Side-chain swaps in an antibody Fv designed against Q9LSS7

The target was the protein with UniProt accession Q9LSS7.

Target sequence: MGNTSDDDKILSYEDVVLRRSDLDILNGPIFLNDRVIEFYLSFLSTVHSSTTISLIPPSIAFWISNCPDTEYLKDFMKPLNLRDKDLLILPVNDNSNVEVAEGGLHWSLLVYYKEANTFVHHDSYMGVNRWSAKQLFKAVSPFVSNGDASYKECTDTPQQKNGYDCGVFLLATARVICEWFSSGGMKNRDELWFANVKETVPDLVNHLREEILALIKKLMSESVSK

Starting Fv, numbered sequentially along each chain: VH: QVQLQESGPGLVKPSQTLSLTCSFSGFSLSTSSVGVGWIRQPSGKGLEWLAYIYGDKDKSYNPSLKSRLTISKDTSKNQVSLKITSVTAADTAVYFCARYPASYFDYWGQGTLVTVSS VL: DIQMTQSTSSLSASVGDRVTITCRASQRITHYLAWYQQKPGKAVKLLIYSASSLQSGVPSRFSGSGSGTDYTLTISSLQQEDFATYFCQQIYSEPYTFGQGTKLEIK

Predicted starting complex, target first:
Amino acid sequence: MGNTSDDDKILSYEDVVLRRSDLDILNGPIFLNDRVIEFYLSFLSTVHSSTTISLIPPSIAFWISNCPDTEYLKDFMKPLNLRDKDLLILPVNDNSNVEVAEGGLHWSLLVYYKEANTFVHHDSYMGVNRWSAKQLFKAVSPFVSNGDASYKECTDTPQQKNGYDCGVFLLATARVICEWFSSGGMKNRDELWFANVKETVPDLVNHLREEILALIKKLMSESVSK
Amino acid sequence: QVQLQESGPGLVKPSQTLSLTCSFSGFSLSTSSVGVGWIRQPSGKGLEWLAYIYGDKDKSYNPSLKSRLTISKDTSKNQVSLKITSVTAADTAVYFCARYPASYFDYWGQGTLVTVSS
Amino acid sequence: DIQMTQSTSSLSASVGDRVTITCRASQRITHYLAWYQQKPGKAVKLLIYSASSLQSGVPSRFSGSGSGTDYTLTISSLQQEDFATYFCQQIYSEPYTFGQGTKLEIK
């Protein structure tokens, strides 16, 4: 049961407010929530501080996928300046008809790389989010290209072996891709970051919860000293 | 074409070690995207997951048998082995190996019967 | 451990019938569920993964549904070759437990 201490704000980082219960999520075998996902994506944005990379918050990506009004979507997308970005990192959430209050959510990752004019979907659970990823692709593609971007499902994406680490795979994959981009990017249109993801993500997911916890604690300590 | 085949001793005496081998073709364990698991079925009963090996370092065991199980692979021979120590009559079952691309077991062998009897 | 319960151990049906087999998890498993078919002397066959995704080569008369804790396998028009034992399995958390099976018999 969340009590007053579970709901306490523990850190404000960029536009994200973390609460004590978010630490419990990281410690347990529990699905990562929107706040933890957004926090770490914001952190990656700081580490790879570049005007040409955009890591889209989960709530924004969800809204883009589900906006019923093309006119509102145009107005919403305009200030994001996505056409100026060379790399977009977009979290994909399974918003199945139920947003299953009785079940967890599934996280995956959609990435746009301008030099290849290609969207790539990485899903750690057998491509379950393909429909959701395609909806996000269709919604975003007009704002980054002339509607002619390719869509690719990466079949070599590392696969989760439990039902609660999909968010960890999302964040690990995003981190590896940001590192790949910051190191110079494309050598081959068909290879992109795929080998780096395949080789690195399986080991990274084994400690990423601990790394994020340590990062949050470090930032909390720095925040208090003000 | 993916195929797996189990081999084992048929009959094992109580307290001995049961050794099983899965030989497979149509895929390789040299990639990090696929593994092999072991499942058993006692006569007239349900299926019980025992272990998997996936990629280079990722092994896992059913906690109820963990102290008695060892899984290993030989990538060059396309084989995975399972050892079960200190067997009893409760270990009498048909033993299956199956390809494990994480999150399900998509191709199974036909199974090999192992009987533990004095 | 997550217990998987198939409440019906044996079910009788005729060719052409619509058959539903149920599986309940002791906690939410959020679509991390597979369905398998077992016939004597044959390799076990994966039918459904991710609760509702049809494995390649499996006839379209097979379908899976459900969420949270309650899952079903449906055979829309039973064929002679469908008489077998059916198992669900959760892959949400280790150990990856199976239901006890539902034997589908000819009436």
């Amino acid at each position: 049961m969340g009590n007053t201490s579970d709901d306490d704000k523990i850190l404000s980082y960029e536009d994200v407010v973390l609460r004590r219960s978010d630490l419990d999520i990281l410690n347990g075998p529990i699905f990562l929530n929107d706040r933890v996902i957004e926090f770490y994506l914001s952190f990656l944005s700081t580490v790879h501080s570049s005007t040409t990379i955009s890591l889209i918050p989960p709530s924004i990506a969800f809204w883009i996928s589900n906006c019923p009004d093309t006119e509102y979507l145009k107005d919403f997308m305009k200030p994001l300046n996505l056409r100026d970005k060379d790399l977009l990192i977009l979290p994909v959430n399974d918003n199945s008809n139920v947003e299953v209050a009785e079940g967890g959510l599934h996280w995956s990752l959609l990435v746009y790389y301008k030099e290849a004019n290609t969207f790539v979907h990485h899903d750690s659970y057998m491509g379950v989010n393909r429909w959701s990823a395609k909806q996000l692709f269709k919604a975003v593609s007009p704002f980054v290209s002339n509607g002619d971007a390719s869509y690719k499902e990466c079949t070599d994406t590392p696969q989760q072996k439990n039902g609660y680490d999909c968010g960890v795979f999302l964040l690990a994959t995003a981190r590896v891709i940001c590192e790949w981009f910051s190191s110079g990017g494309m050598k081959n249109r068909d290879e992109l970051w795929f080998a780096n993801v395949k080789e690195t993500v399986p080991d990274l997911v084994n400690h990423l919860r601990e790394e994020i916890l340590a990062l949050i604690k470090k930032l909390m300590s720095e925040s208090v000293s003000k | 074409q993916v195929q797996l085949q189990e081999s084992g001793p048929g009959l094992v005496k109580p307290s001995q070690t049961l050794s099983l081998t899965c030989s497979f073709s149509g895929f390789s364990l040299s990639t990090s995207s696929v593994g092999v698991g072991w499942i058993r079925q006692p006569s007239g009963k349900g299926l019980e997951w025992l272990a998997y090996i996936y990629g280079d370092k990722d092994k896992s065991y059913n906690p109820s048998l963990k102290s008695r199980l060892t899984i290993s692979k030989d990538t060059s021979k396309n084989q995975v082995s399972l050892k079960i120590t200190s067997v009893t009559a409760a270990d009498t079952a048909v033993y299956f190996c199956a390809r494990y691309p994480a999150s399900y077991f998509d191709y199974w062998g036909q199974g090999t019967l192992v009987t533990v009897s004095s | 451990d997550i217990q998987m319960t198939q409440s019906t151990s044996s079910l009788s049906a005729s060719v052409g019938d619509r058959v539903t087999i149920t599986c309940r998890a002791s906690q939410r498993i959020t679509h991390y569920l597979a369905w398998y078919q077992q016939k004597p002397g044959k390799a076990v066959k994966l039918l459904i993964y991710s609760a509702s995704s049809l494995q390649s080569g499996v006839p379209s008369r097979f379908s899976g549904s459900g969420s949270g804790t309650d899952y079903t396998l449906t055979i829309s028009s039973l064929q002679q070759e469908d008489f077998a034992t059916y198992f669900c399995q959760q892959i949400y958390s280790e150990p990856y437990t199976f239901g006890q099976g539902t034997k589908l018999e000819i009436k």

All structures and binding outcomes below were predicted, and none was measured.

The first candidate combined heavy-chain G55S in CDR-H2 with light-chain S50V in CDR-L2. G55 had no persistent target contact, while S50 rested against target Y125. The pair scored far below the starting design, which remained the baseline. No reliable binding pose emerged, so the contacts offered no explanation and neither swap could be singled out.

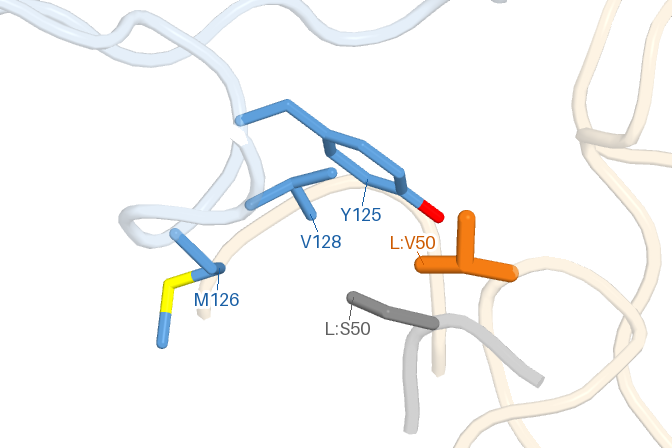
Light-chain S50V near target Y125, M126 and V128, with the old side chain in gray, the new one in orange and target residues in blue. Here and below, any dashes link polar atoms that lie close in one sampled model; the description keeps to bonds found in a majority of the models.

The second candidate paired heavy-chain G55W with light-chain I91S in CDR-L3. The glycine lacked a steady partner, and I91 only grazed target Y125, K161, N162 and G163. Computed binding went up, and both swaps entered the baseline. W55 lay against target K198 and P202, while S91 kept the isoleucine's marginal contacts. Heavy-chain D56 also reached target P202, although heavy-chain D58 and S103 stopped packing against target K161 and Y125, respectively. The broad indole plausibly added useful nonpolar contact, but its contribution could not be separated from the serine's.

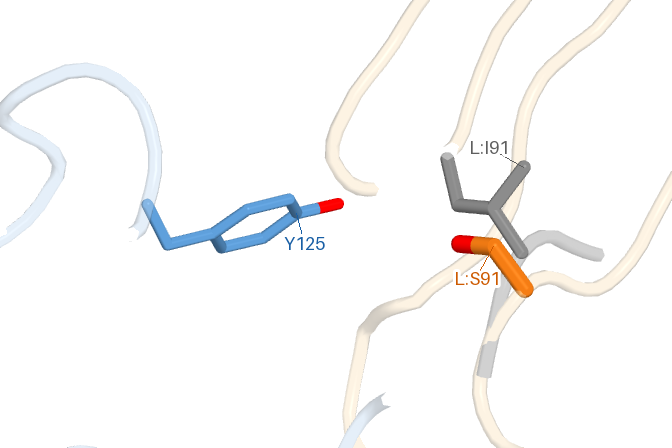
Light-chain I91S beside target Y125.

Next, light-chain Y49S replaced a framework tyrosine that just brushed target M126. The calculation strongly disfavored it, and Y49 was kept. The Fv could no longer be placed with confidence. So faint a contact did not explain the drop, though the ring may have supported the neighboring loops.

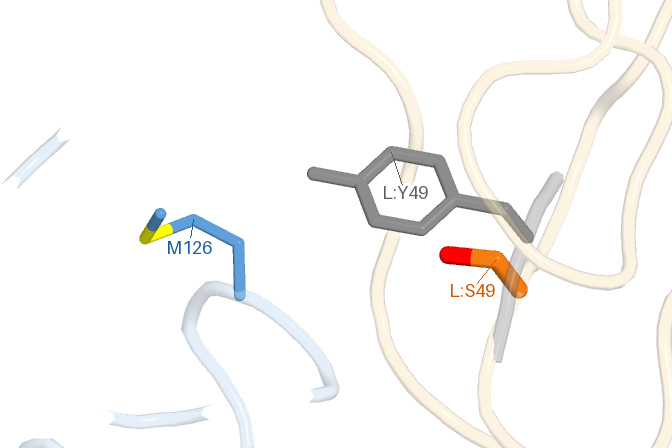
Light-chain Y49S beside target M126.

The fourth candidate carried heavy-chain Y52F in CDR-H2 and the light-chain reversion S91I. Y52 packed against target K161, and S91 lightly touched target Y125 and the K161 to G163 loop. This candidate was predicted to bind much more weakly than the baseline and was dropped. It gave no dependable pose, leaving open whether the missing tyrosine hydroxyl, the bulkier isoleucine or both were responsible.

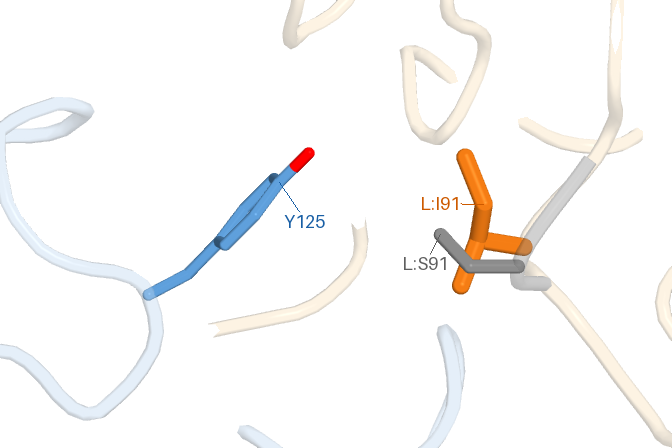
Light-chain S91I beside target Y125.

Heavy-chain W55D exchanged the tryptophan lying on target K198 and P202 for a short, acidic residue. Computed binding fell sharply, so W55 stayed. No convincing complex was modelled. Although aspartate can pair with lysine, this patch appeared to prefer a large ring able to cover the proline and the lysine's hydrocarbon stem.

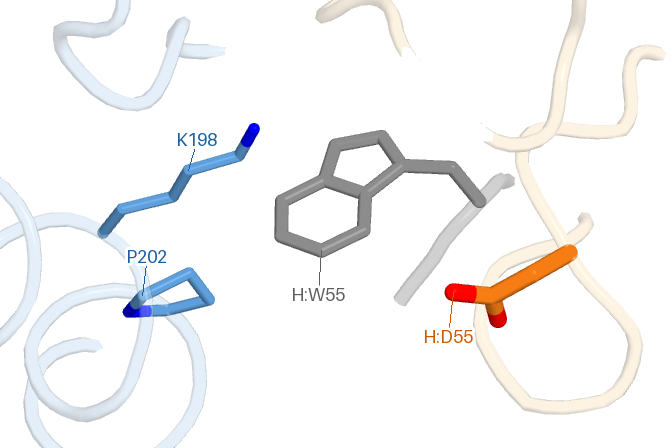
Heavy-chain W55D with target K198 and P202.

The sixth candidate joined heavy-chain S32T in CDR-H1 to light-chain S91I. S32 made no consistent target contact, and S91 sat at the fringe of target Y125 and K161 to G163. The combination scored well below the baseline and was discarded. Its pose was too uncertain to interpret, and the loss could not be assigned to either swap.

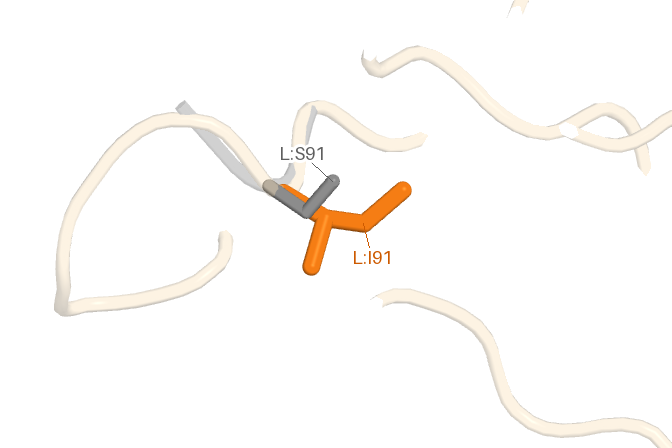
Light-chain S91I, with the baseline binder superimposed on the candidate's pose.

In the seventh candidate, heavy-chain S103G in CDR-H3 accompanied light-chain S91I. S103 hydrogen-bonded to the backbone of target Q160, while S91 had only its glancing contacts. Predicted binding was far weaker, and the baseline stood. No trustworthy pose was found. Glycine may have removed the bond and loosened the loop. However, every candidate restoring I91 had fared similarly, which suggested, without isolating it, that serine suited this position better in the W55 background.

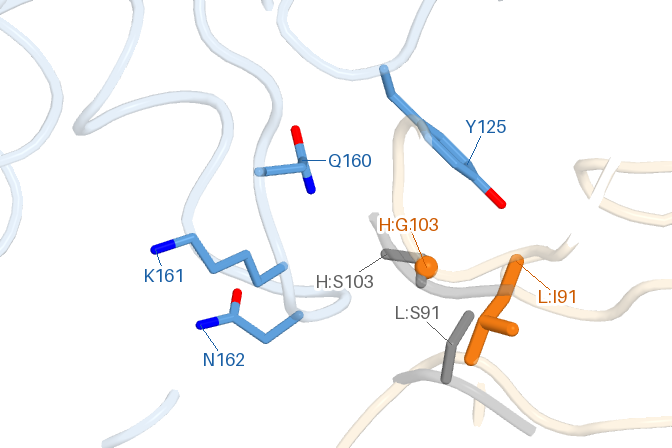
Light-chain S91I and heavy-chain S103G with target Y125, Q160, K161 and N162.

Light-chain S50Y enlarged the CDR-L2 serine that touched target Y125. The calculation strongly favored this swap, and it joined the baseline. Y50 packed against both Y125 and target V128, while heavy-chain D56 lost contact with target P202. The aromatic ring probably covered hydrophobic surface beyond the reach of serine. The earlier valine was also shorter, but its accompanying swap prevented a clean comparison.

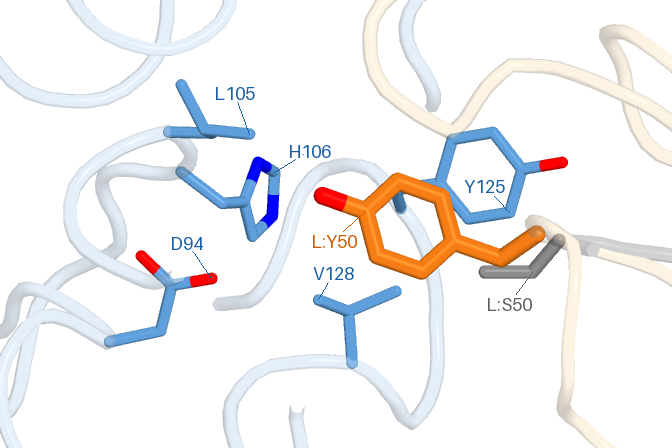
Light-chain S50Y among target D94, L105, H106, Y125 and V128.

The ninth candidate, heavy-chain Y104S, removed a CDR-H3 ring that leaned on target Y125. It scored below the baseline and was not retained. S104 found no stable partner. Heavy-chain W55 shifted from target K198 to P158, and heavy-chain Y100 came away from target K161. A backbone hydrogen bond from heavy-chain T31 to K198 and packing of heavy-chain Y54 against target Q159 apparently did not make up for these losses.

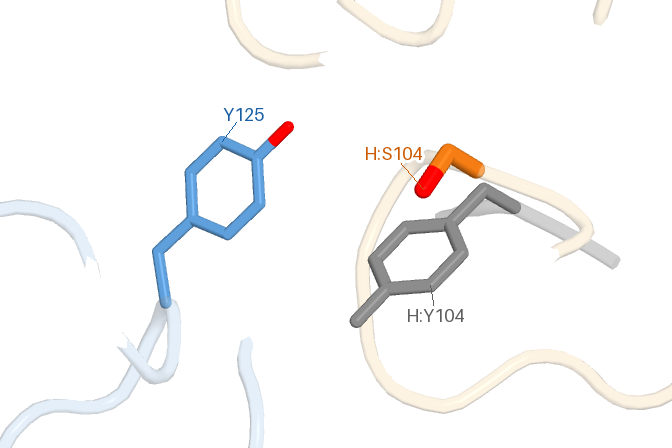
Heavy-chain Y104S beside target Y125.

Heavy-chain S33Y altered a CDR-H1 serine that hydrogen-bonded to target D156. Computed binding went down, and S33 was kept. The tyrosine packed against target D156 and K198 and hydrogen-bonded to K198, but the bond to D156 disappeared, as did the contact between heavy-chain Y100 and target K161. A short hydroxyl side chain seemed better placed to engage the aspartate without disturbing its neighbors.

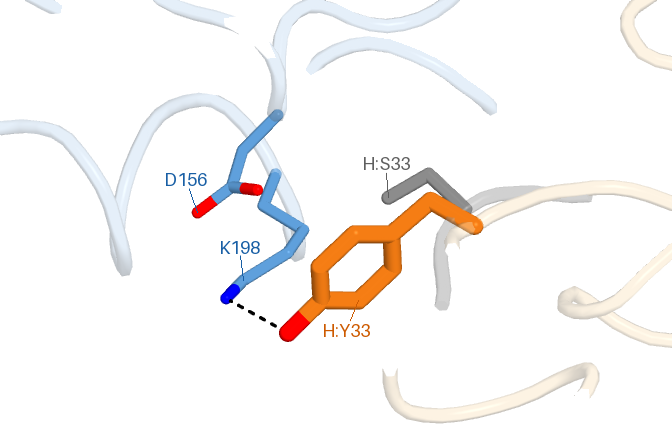
Heavy-chain S33Y with target D156 and K198.

Heavy-chain Y104K put a long, positively charged side chain in place of the ring on target Y125. This candidate was heavily disfavored by the calculation and set aside. K104 still touched Y125 and hydrogen-bonded to the backbone of target M126. Further bonds linked the heavy-chain S30 and T31 backbones to target K198, and heavy-chain Y54 to the target Q159 backbone. However, heavy-chain S33 lost its bond to target D156, heavy-chain Y100 left target K161, and light-chain H31 left target L105. Accommodating lysine likely shifted the interface at the expense of more valuable contacts.

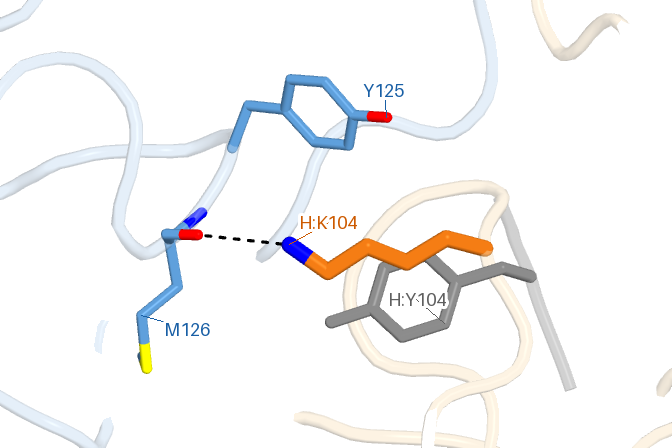
Heavy-chain Y104K with target Y125 and M126.

Heavy-chain Y104T put a small, branched side chain in place of the same ring on target Y125. The candidate was predicted to bind more tightly and became the baseline. T104 hydrogen-bonded to Y125, as did the backbone of heavy-chain A102, and both heavy-chain P101 and A102 settled against target M126. Since serine had not helped, small size and a hydroxyl were evidently insufficient. Threonine's extra methyl group may have held the loop in a closer-fitting shape.

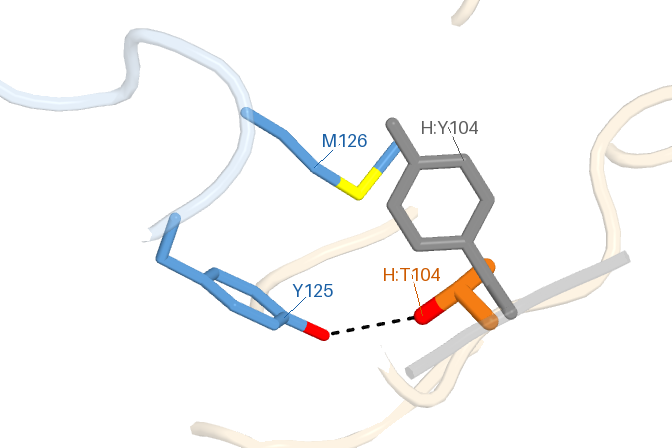
Heavy-chain Y104T with target Y125 and M126.

Heavy-chain A102W changed a CDR-H3 alanine that nestled against target Y125, M126 and Q159 and bonded to Y125 through its backbone. It scored below the baseline, so alanine was retained. W102 still packed against Y125 and M126 but lost Q159 and the backbone bond. The contacts of heavy-chain Y100, P101 and T104 with target K161, M126 and Y125, respectively, also disappeared. Heavy-chain S33 gained a bond to target K198 and light-chain H31 reached target E102, but the indole was probably too large for the loop to stay seated.

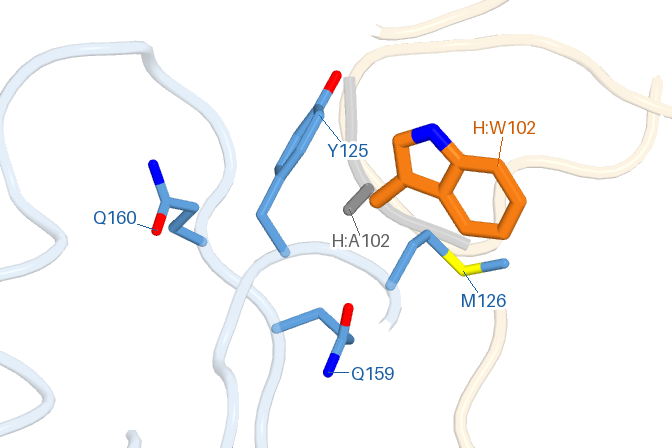
Heavy-chain A102W with target Y125, M126, Q159 and Q160.

Light-chain Y32T shortened a CDR-L1 residue that packed against target Y125 and G163 and hydrogen-bonded to target Q160. Predicted binding weakened, and the swap was not adopted. T32 kept the packing but lost the bond. Heavy-chain S103 picked up Y125 and the Q160 backbone, and light-chain T30 bonded to the G163 backbone, while heavy-chain P101 and A102 lost their hold on target M126 and Y125, respectively. Tyrosine's length presumably served both to reach Q160 and to support the fit of CDR-H3.

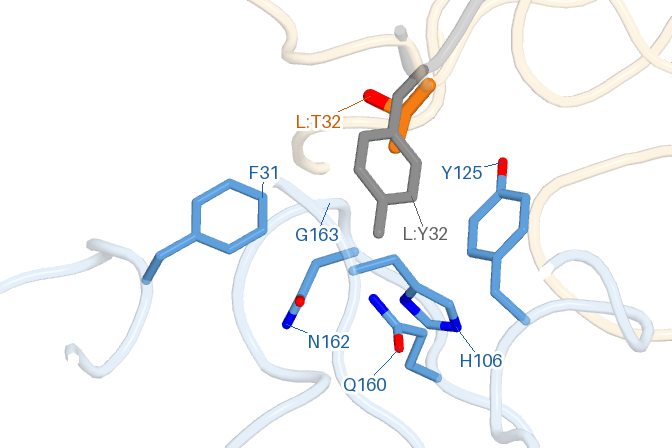
Light-chain Y32T among target F31, H106, Y125, Q160, N162 and G163.

The best design overall was the twelfth candidate, carrying heavy-chain G55W and Y104T with light-chain S50Y and I91S. It scored far above the starting design, and its interface was predicted with confidence.

Final Fv: VH: QVQLQESGPGLVKPSQTLSLTCSFSGFSLSTSSVGVGWIRQPSGKGLEWLAYIYWDKDKSYNPSLKSRLTISKDTSKNQVSLKITSVTAADTAVYFCARYPASTFDYWGQGTLVTVSS VL: DIQMTQSTSSLSASVGDRVTITCRASQRITHYLAWYQQKPGKAVKLLIYYASSLQSGVPSRFSGSGSGTDYTLTISSLQQEDFATYFCQQSYSEPYTFGQGTKLEIK

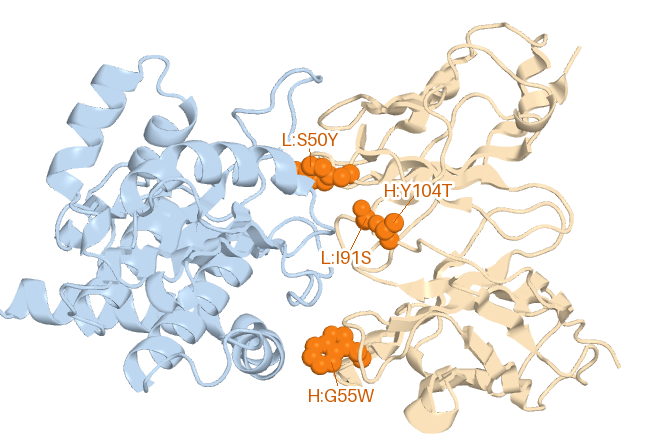
The final complex, with the target in pale blue, the binder in pale orange and side chains that differ from the start as orange spheres.

Taken together, the predictions favored a binder that surrounded target Y125 and K161. Light-chain Y32, Y49 and Y50 supplied aromatic cover for the patch formed by target Y125, M126 and V128, with Y32 and Y50 also hydrogen-bonding to target Q160 and D94, respectively. Compact residues completed that fit: heavy-chain P101 and A102 packed against M126, while heavy-chain S103 and T104 and light-chain S91 hydrogen-bonded to Y125. Target K161 lay against heavy-chain Y52, Y54 and Y100 and formed a salt bridge with heavy-chain D58, and light-chain Y92 and Y96 bonded to the backbone of its loop. Elsewhere, the calculation preferred a large aromatic at heavy-chain 55, over target K198 and P202, and a small hydroxyl residue at heavy-chain 33, beside target D156.

The predictions disfavored trimming light-chain Y32 or Y49, an acid at heavy-chain 55, bulky rings at heavy-chain 33 or 102, serine or lysine at heavy-chain 104 and, less certainly, isoleucine at light-chain 91. Every candidate that parted heavy-chain Y100 from target K161 scored below its baseline, whatever contacts it gained elsewhere.